# A minibinder against a bacterial DUF1330 protein

The target is a bacterial DUF1330 domain-containing protein, possibly one domain of a longer chain.

Target sequence: MSAYVIFDVEIFDLTRYQEFMTGVKPALEAAGGKYLARAGEHRVYEGDWEPRRIVILEFPDIAAFESFYNGPIYQGLKSIRDECSRARLVAVQGL

Starting minibinder, 86 residues: GRVRRTRLARRIVQLSPAETANVTGERVVDLETGAVRYELNLRLVNPERGLVYLFTVDGPIPDEAVFNRLVDRYLPVIVADFRELQ

The site spans strands, loops and a helical face of the target. Nonpolar Ile11, Phe12, Leu14 and Met21 lie among acidic Glu10, Glu41 and Glu50 and basic Lys25, Arg38, Arg52 and Arg53. The binder meets this surface with its strands and its helix.

All structures and binding changes here are computed predictions, not laboratory measurements. Each trial makes one or two swaps in the binder and is compared with the running best, on which it is built.

## Trial 1: p.Arg43Leu

For the p.Arg43Leu variant, the predicted binding affinity declines. Arg43, on the binder's third strand, forms a salt bridge with target Glu41, which leucine cannot replace. The variant has no reliably modeled pose, so the lost charge pair is only a likely cause. The starting design remains the running best.

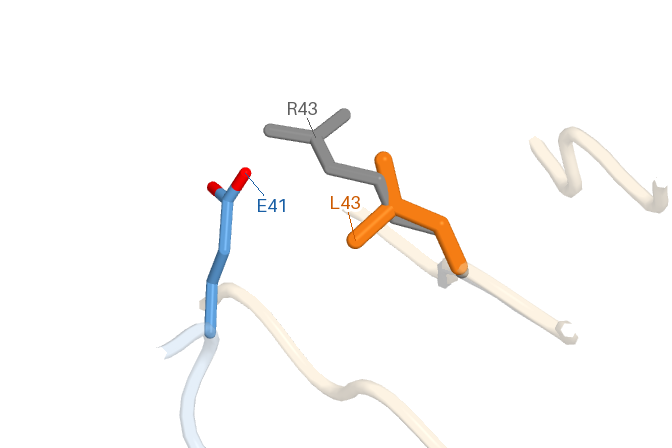
The p.Arg43Leu swap beside target Glu41, with the old side chain gray, the new one orange and the target residue blue. Here and below, any dashes link polar atoms that lie close in one sampled model; the discussion ignores those that don't recur across predictions.

## Trial 2: p.Val57Leu + p.Tyr74Arg

Owing to p.Val57Leu + p.Tyr74Arg, the complex is predicted to weaken greatly. Val57 on the binder's fourth strand and Tyr74 on its helix both rest against target Leu14. Leucine adds bulk and arginine brings charge to this nonpolar contact. Either might disrupt it, but the variant's placement is uncertain and the effects cannot be separated. Neither swap is kept.

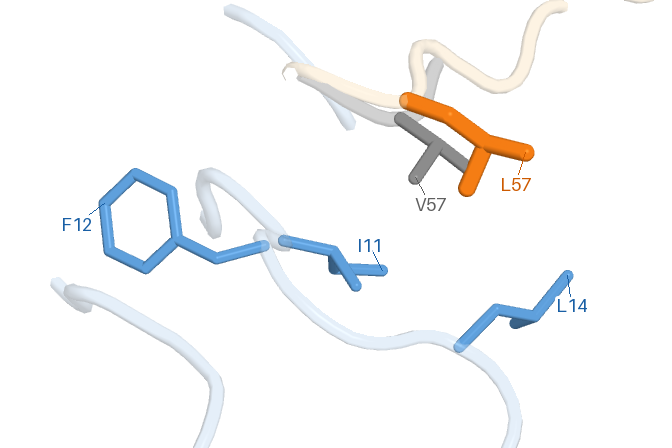
The p.Val57Leu swap, laid onto the earlier design's pose, with target Ile11, Phe12 and Leu14.

## Trial 3: p.Arg37Asp + p.Tyr53Leu

The pair p.Arg37Asp + p.Tyr53Leu sharply weakens predicted binding. Binder Arg37, on the third strand, pairs with target Glu50, which aspartate would tend to repel. Binder Tyr53, on the fourth, lies against target Arg38 and Ala39 and hydrogen-bonds to target Arg53, a bond leucine's side chain cannot make. Both losses are plausible, although no dependable pose confirms them. The pair is dropped.

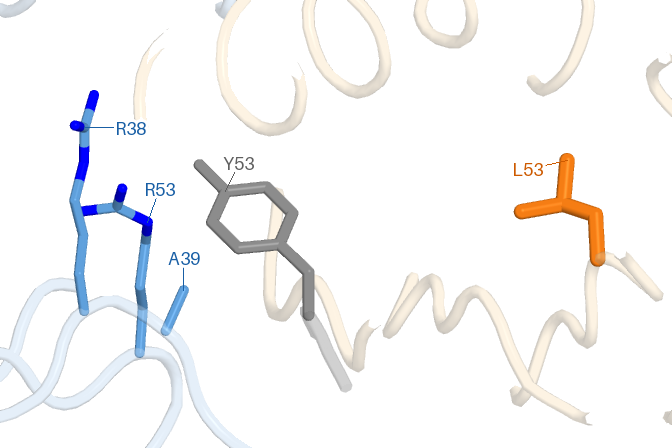
The p.Tyr53Leu swap, laid onto the earlier design's pose, with target Arg38, Ala39 and Arg53.

## Trial 4: p.Tyr74Phe

The modeling suggests that p.Tyr74Phe, versus the running best, loosens binding to the target. Phenylalanine retains the ring that meets target Leu14 and lacks only the hydroxyl. That contact does not explain the decline, and the variant cannot be placed with confidence. The binder keeps Tyr74.

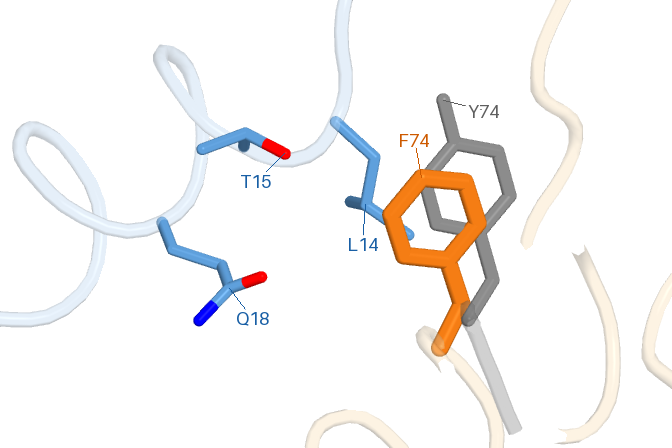
The p.Tyr74Phe swap with target Leu14, Thr15 and Gln18.

## Trial 5: p.Asp58Thr + p.Glu84Asp

Versus the running best, the p.Asp58Thr + p.Glu84Asp variant is predicted to be much the stronger binder. On the binder's fourth strand, Asp58 forms a salt bridge with target Arg52 but sits near the like charge of target Glu10. Threonine gives up the bridge and hydrogen-bonds to Glu10, preserving the backbone bond to target Ile11 and the packing against target Glu10 and Phe12.

On the binder's helix, the shorter Asp84 retains the salt bridge to target Arg38 and adds one to target Lys25. Relief of repulsion and the added charge pair may both contribute, and both swaps enter the running best.

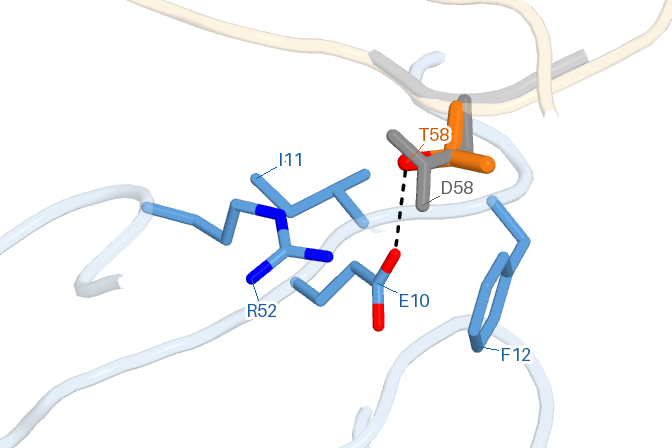
The p.Asp58Thr swap with target Glu10, Ile11, Phe12 and Arg52.

## Trial 6: p.Glu39Gln

The swap examined here is p.Glu39Gln: predicted binding holds. Glu39, on the binder's third strand, forms a salt bridge with target Arg52, whereas neutral glutamine only grazes that residue. The bridge appears dispensable in this setting, but the swap offers no advantage and is not kept.

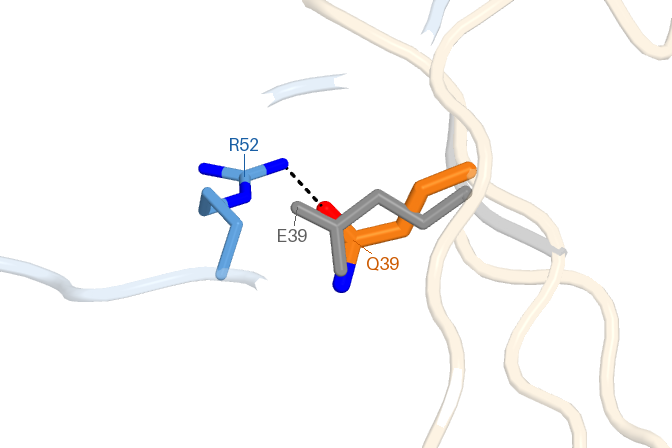
The p.Glu39Gln swap with target Arg52.

## Trial 7: p.Gly1Pro

For the p.Gly1Pro variant, the computed affinity holds steady. Glycine at the binder's amino terminus makes only glancing contact with target Asp48, Trp49 and Glu50. Proline settles its ring against Trp49, but this peripheral packing seems to add little, and glycine stays.

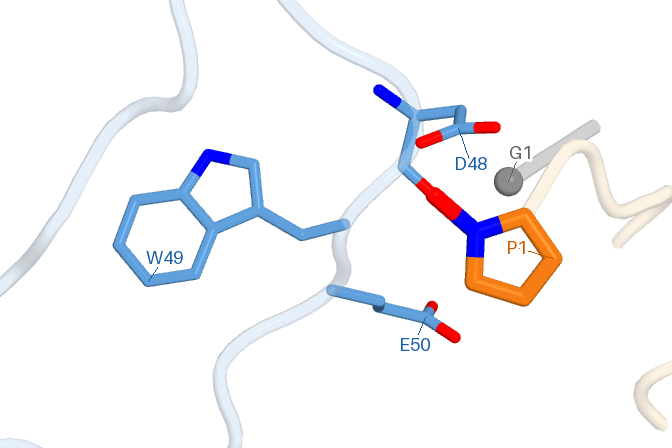
The p.Gly1Pro swap with target Asp48, Trp49 and Glu50.

## Trial 8: p.Phe55Asn + p.Val77Asn

Owing to p.Phe55Asn + p.Val77Asn, the modeled complex strengthens. Phe55, on the binder's fourth strand, touches target Ile11, Leu14, Met21 and Arg53; asparagine trades that packing for a hydrogen bond to Arg53. On the binder's helix, Asn77 loses valine's contact with target Leu14 but stays against target Gln18 and now hydrogen-bonds to it. Binder Asp81 meanwhile loses its salt bridge to target Arg53.

The new polar contacts may outweigh these losses, though this trial alone cannot credit either swap. Both are carried forward.

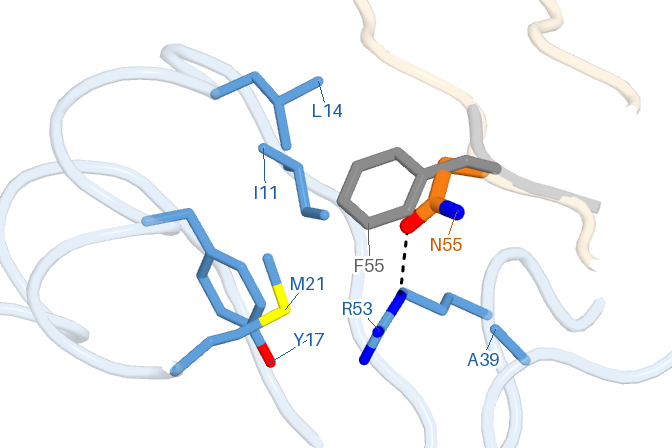
The p.Phe55Asn swap with target Ile11, Leu14, Tyr17, Met21, Ala39 and Arg53.

## Trial 9: p.Asn55Asp

The p.Asn55Asp swap weakens predicted binding. Aspartate turns the hydrogen bond with target Arg53 into a salt bridge, while binder Asn77 loses its hydrogen bonds to target Gln18. Stripping water from a charge beside a nonpolar patch may cost more than the bridge returns. The binder keeps Asn55.

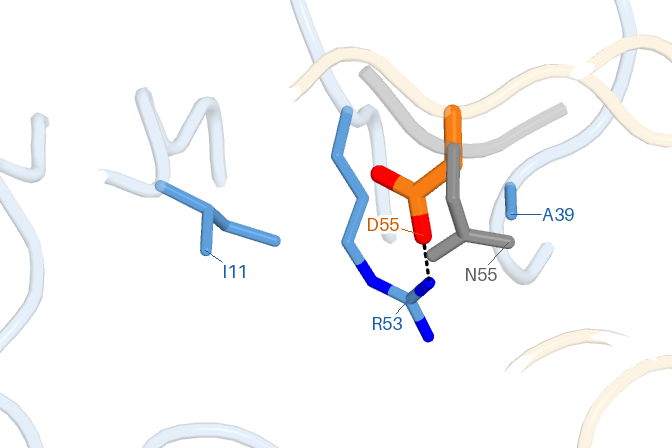
The p.Asn55Asp swap with target Ile11, Ala39 and Arg53.

## Trial 10: p.Glu48Asp

The modeled complex suggests that p.Glu48Asp, versus the running best, leaves binding essentially unchanged. Neither acid makes a lasting target contact from this binder loop, so shortening the side chain presumably matters little. The swap is not adopted.

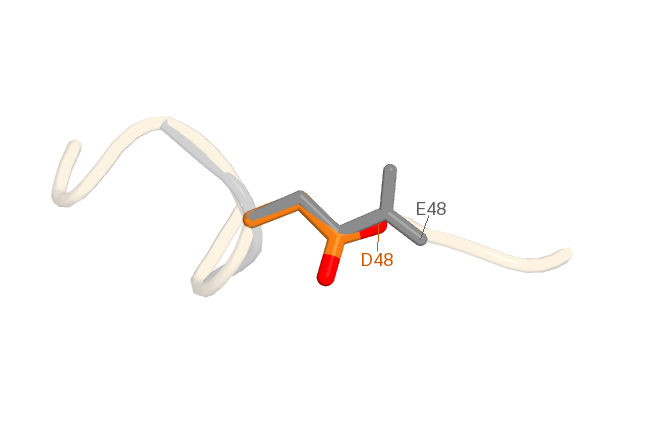
The p.Glu48Asp swap, with no target residue close enough to be drawn.

## Trial 11: p.Glu39Asp + p.Asp81Thr

Versus the running best, the p.Glu39Asp + p.Asp81Thr variant is expected to be a far weaker binder. Binder Asp39 still pairs with target Arg52, and Thr81 on the binder's helix preserves aspartate's hydrogen bond to target Gln18. Elsewhere, binder Thr58 loses its packing against target Glu10, and binder Asn77 a hydrogen bond to Gln18.

Removing an acid near target Arg38 may matter, but the contacts do not readily explain so large a decline. Both swaps are discarded.

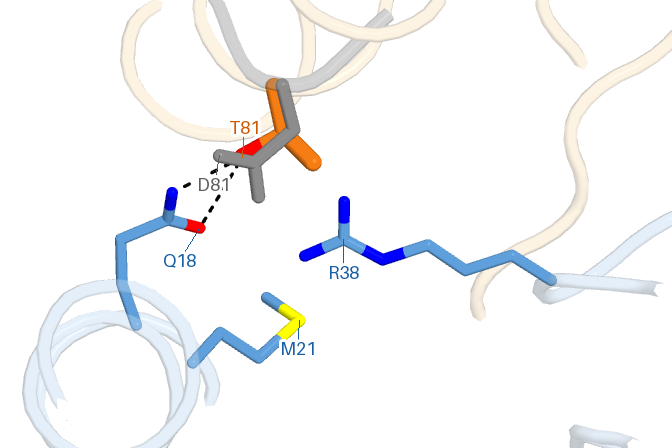
The p.Asp81Thr swap with target Gln18, Met21 and Arg38.

## Trial 12: p.Ile78Phe + p.Asp84Gln

Here the swaps are p.Ile78Phe + p.Asp84Gln: predicted binding worsens greatly. Both lie on the binder's helix, where Ile78 touches target Leu14 and Asp84 bridges target Lys25 and Arg38. Phenylalanine could crowd the leucine, and glutamine removes the charge those bridges need. Without a trustworthy pose, both explanations remain inferences. The running best is unchanged.

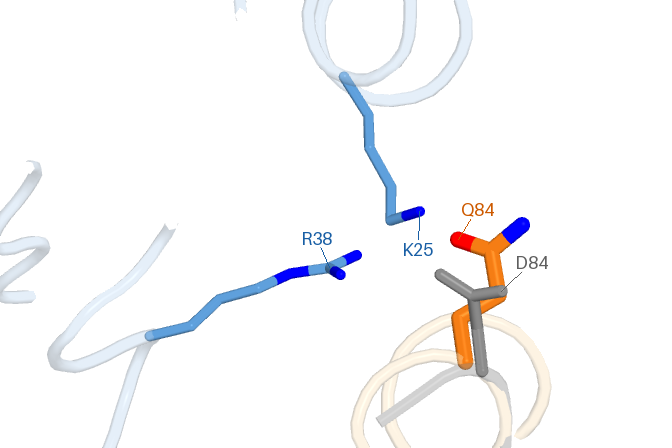
The p.Asp84Gln swap, laid onto the earlier design's pose, with target Lys25 and Arg38.

## Trial 13: p.Asn77Val

For the p.Asn77Val variant, the predicted affinity improves. Restoring valine sacrifices the hydrogen bonds to target Gln18 but provides packing against both Gln18 and target Leu14. Backbone hydrogen bonds also appear from binder Val52 to target Glu41 and from binder Asp81 to target Arg38.

Valine is kept. The running best now differs from the trial 5 design only by p.Phe55Asn and ranks above it, which points to that swap as the useful part of trial 8.

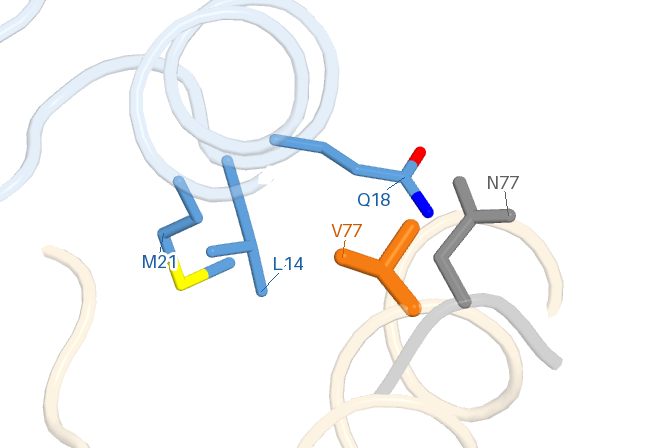
The p.Asn77Val swap with target Leu14, Gln18 and Met21.

## Trial 14: p.Leu54Gln

With p.Leu54Gln, the modeled complex stays about as stable as before. Leu54, on the binder's fourth strand, bonds backbone to backbone with target Ala39. Glutamine maintains this bond, leans on target His42 and hydrogen-bonds to its backbone. These additions bring no evident benefit, so leucine remains.

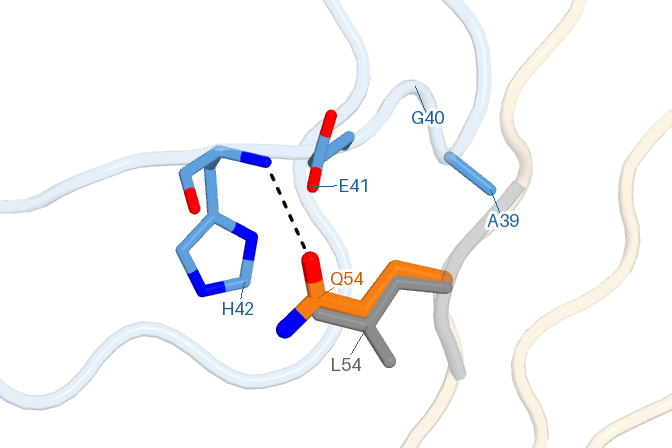
The p.Leu54Gln swap with target Ala39, Gly40, Glu41 and His42.

## Trial 15: p.Ile78Ala

The p.Ile78Ala swap improves predicted binding. Alanine scarcely reaches target Leu14, against which isoleucine rests. Binder Val3 gains contact with target Glu50, while binder Asn55 loses its hydrogen bond to target Arg53 and binder Val57 its contact with target Ile11. A smaller side chain may let the partners settle differently, though the contacts give no clear explanation. Alanine joins the running best.

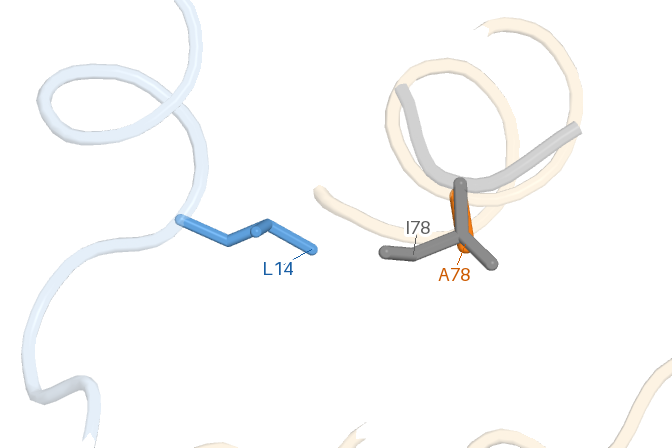
The p.Ile78Ala swap with target Leu14.

## Trial 16: p.Arg37Leu

The modeled complex suggests that p.Arg37Leu, versus the running best, greatly loosens binding. Arginine forms a salt bridge with target Glu50 despite the nearby positive charge of target Arg52. Leucine makes no persistent target contact, and binder Val3 also loses its hold on Glu50. The bridge seems to outweigh the repulsion, consistent with trial 3, and arginine stays.

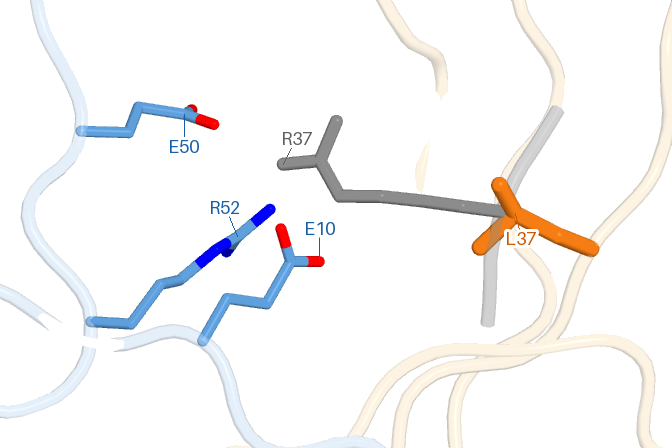
The p.Arg37Leu swap with target Glu10, Glu50 and Arg52.

## Trial 17: p.Leu54Phe

Versus the running best, the p.Leu54Phe variant is predicted to bind about equally well. Phenylalanine preserves the backbone bond to target Ala39 and the contact with target His42, and also reaches target Glu41. As with glutamine, the backbone seems to matter more here than the side chain. The swap is not retained.

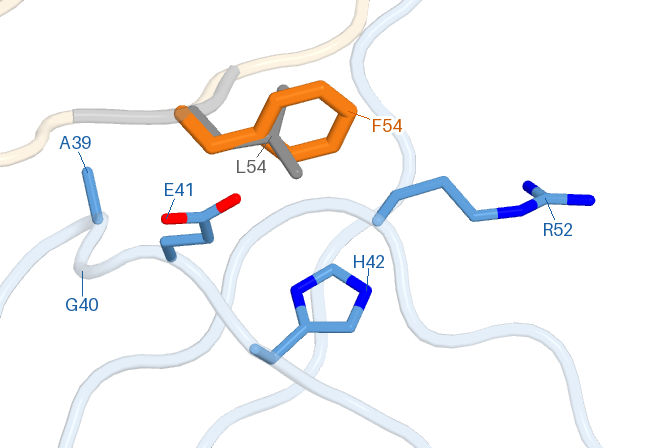
The p.Leu54Phe swap with target Ala39, Gly40, Glu41, His42 and Arg52.

## The resulting design

The overall best is the trial 15 design, carrying p.Phe55Asn + p.Asp58Thr + p.Ile78Ala + p.Glu84Asp. Its predicted binding is far better than that of the start, and its interface is modeled with confidence.

Final sequence: GRVRRTRLARRIVQLSPAETANVTGERVVDLETGAVRYELNLRLVNPERGLVYLNTVTGPIPDEAVFNRLVDRYLPVAVADFRDLQ

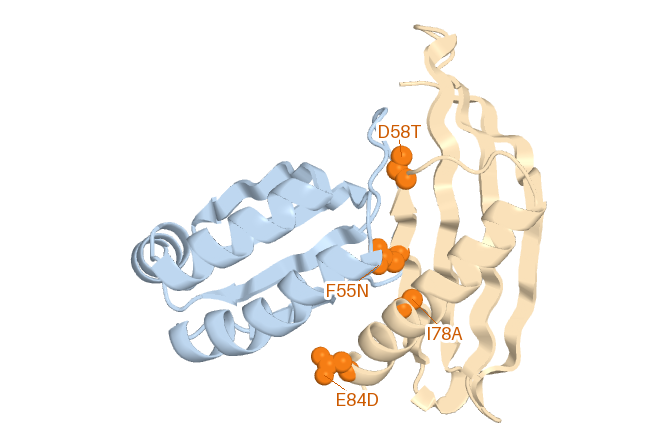
The whole final complex, with the target pale blue, the binder pale orange and side chains that differ from the start as orange spheres.

## What this target wants from a binder

The predictions favor arginines at binder positions 37 and 43, facing target Glu50 and Glu41; leucine at either is unfavorable. They also favor designs with aspartates at binder positions 81 and 84, facing the target's cluster of Lys25, Arg38 and Arg53, although those positions change only in paired swaps.

The binder's fourth strand supplies backbone hydrogen bonds from positions 52, 54 and 58 to target Glu41, Ala39 and Ile11. Along it, position 54 tolerates varied side chains, position 55 prefers neutral asparagine to phenylalanine or aspartate, and the favored designs have threonine at 58 beside target Glu10.

Around target Leu14, the favored binder residues are valine at 57 and 77, tyrosine at 74 and a small alanine at 78. The predictions argue against removing the tyrosine's hydroxyl and, on the less direct evidence of paired swaps, against adding bulk or charge around this leucine.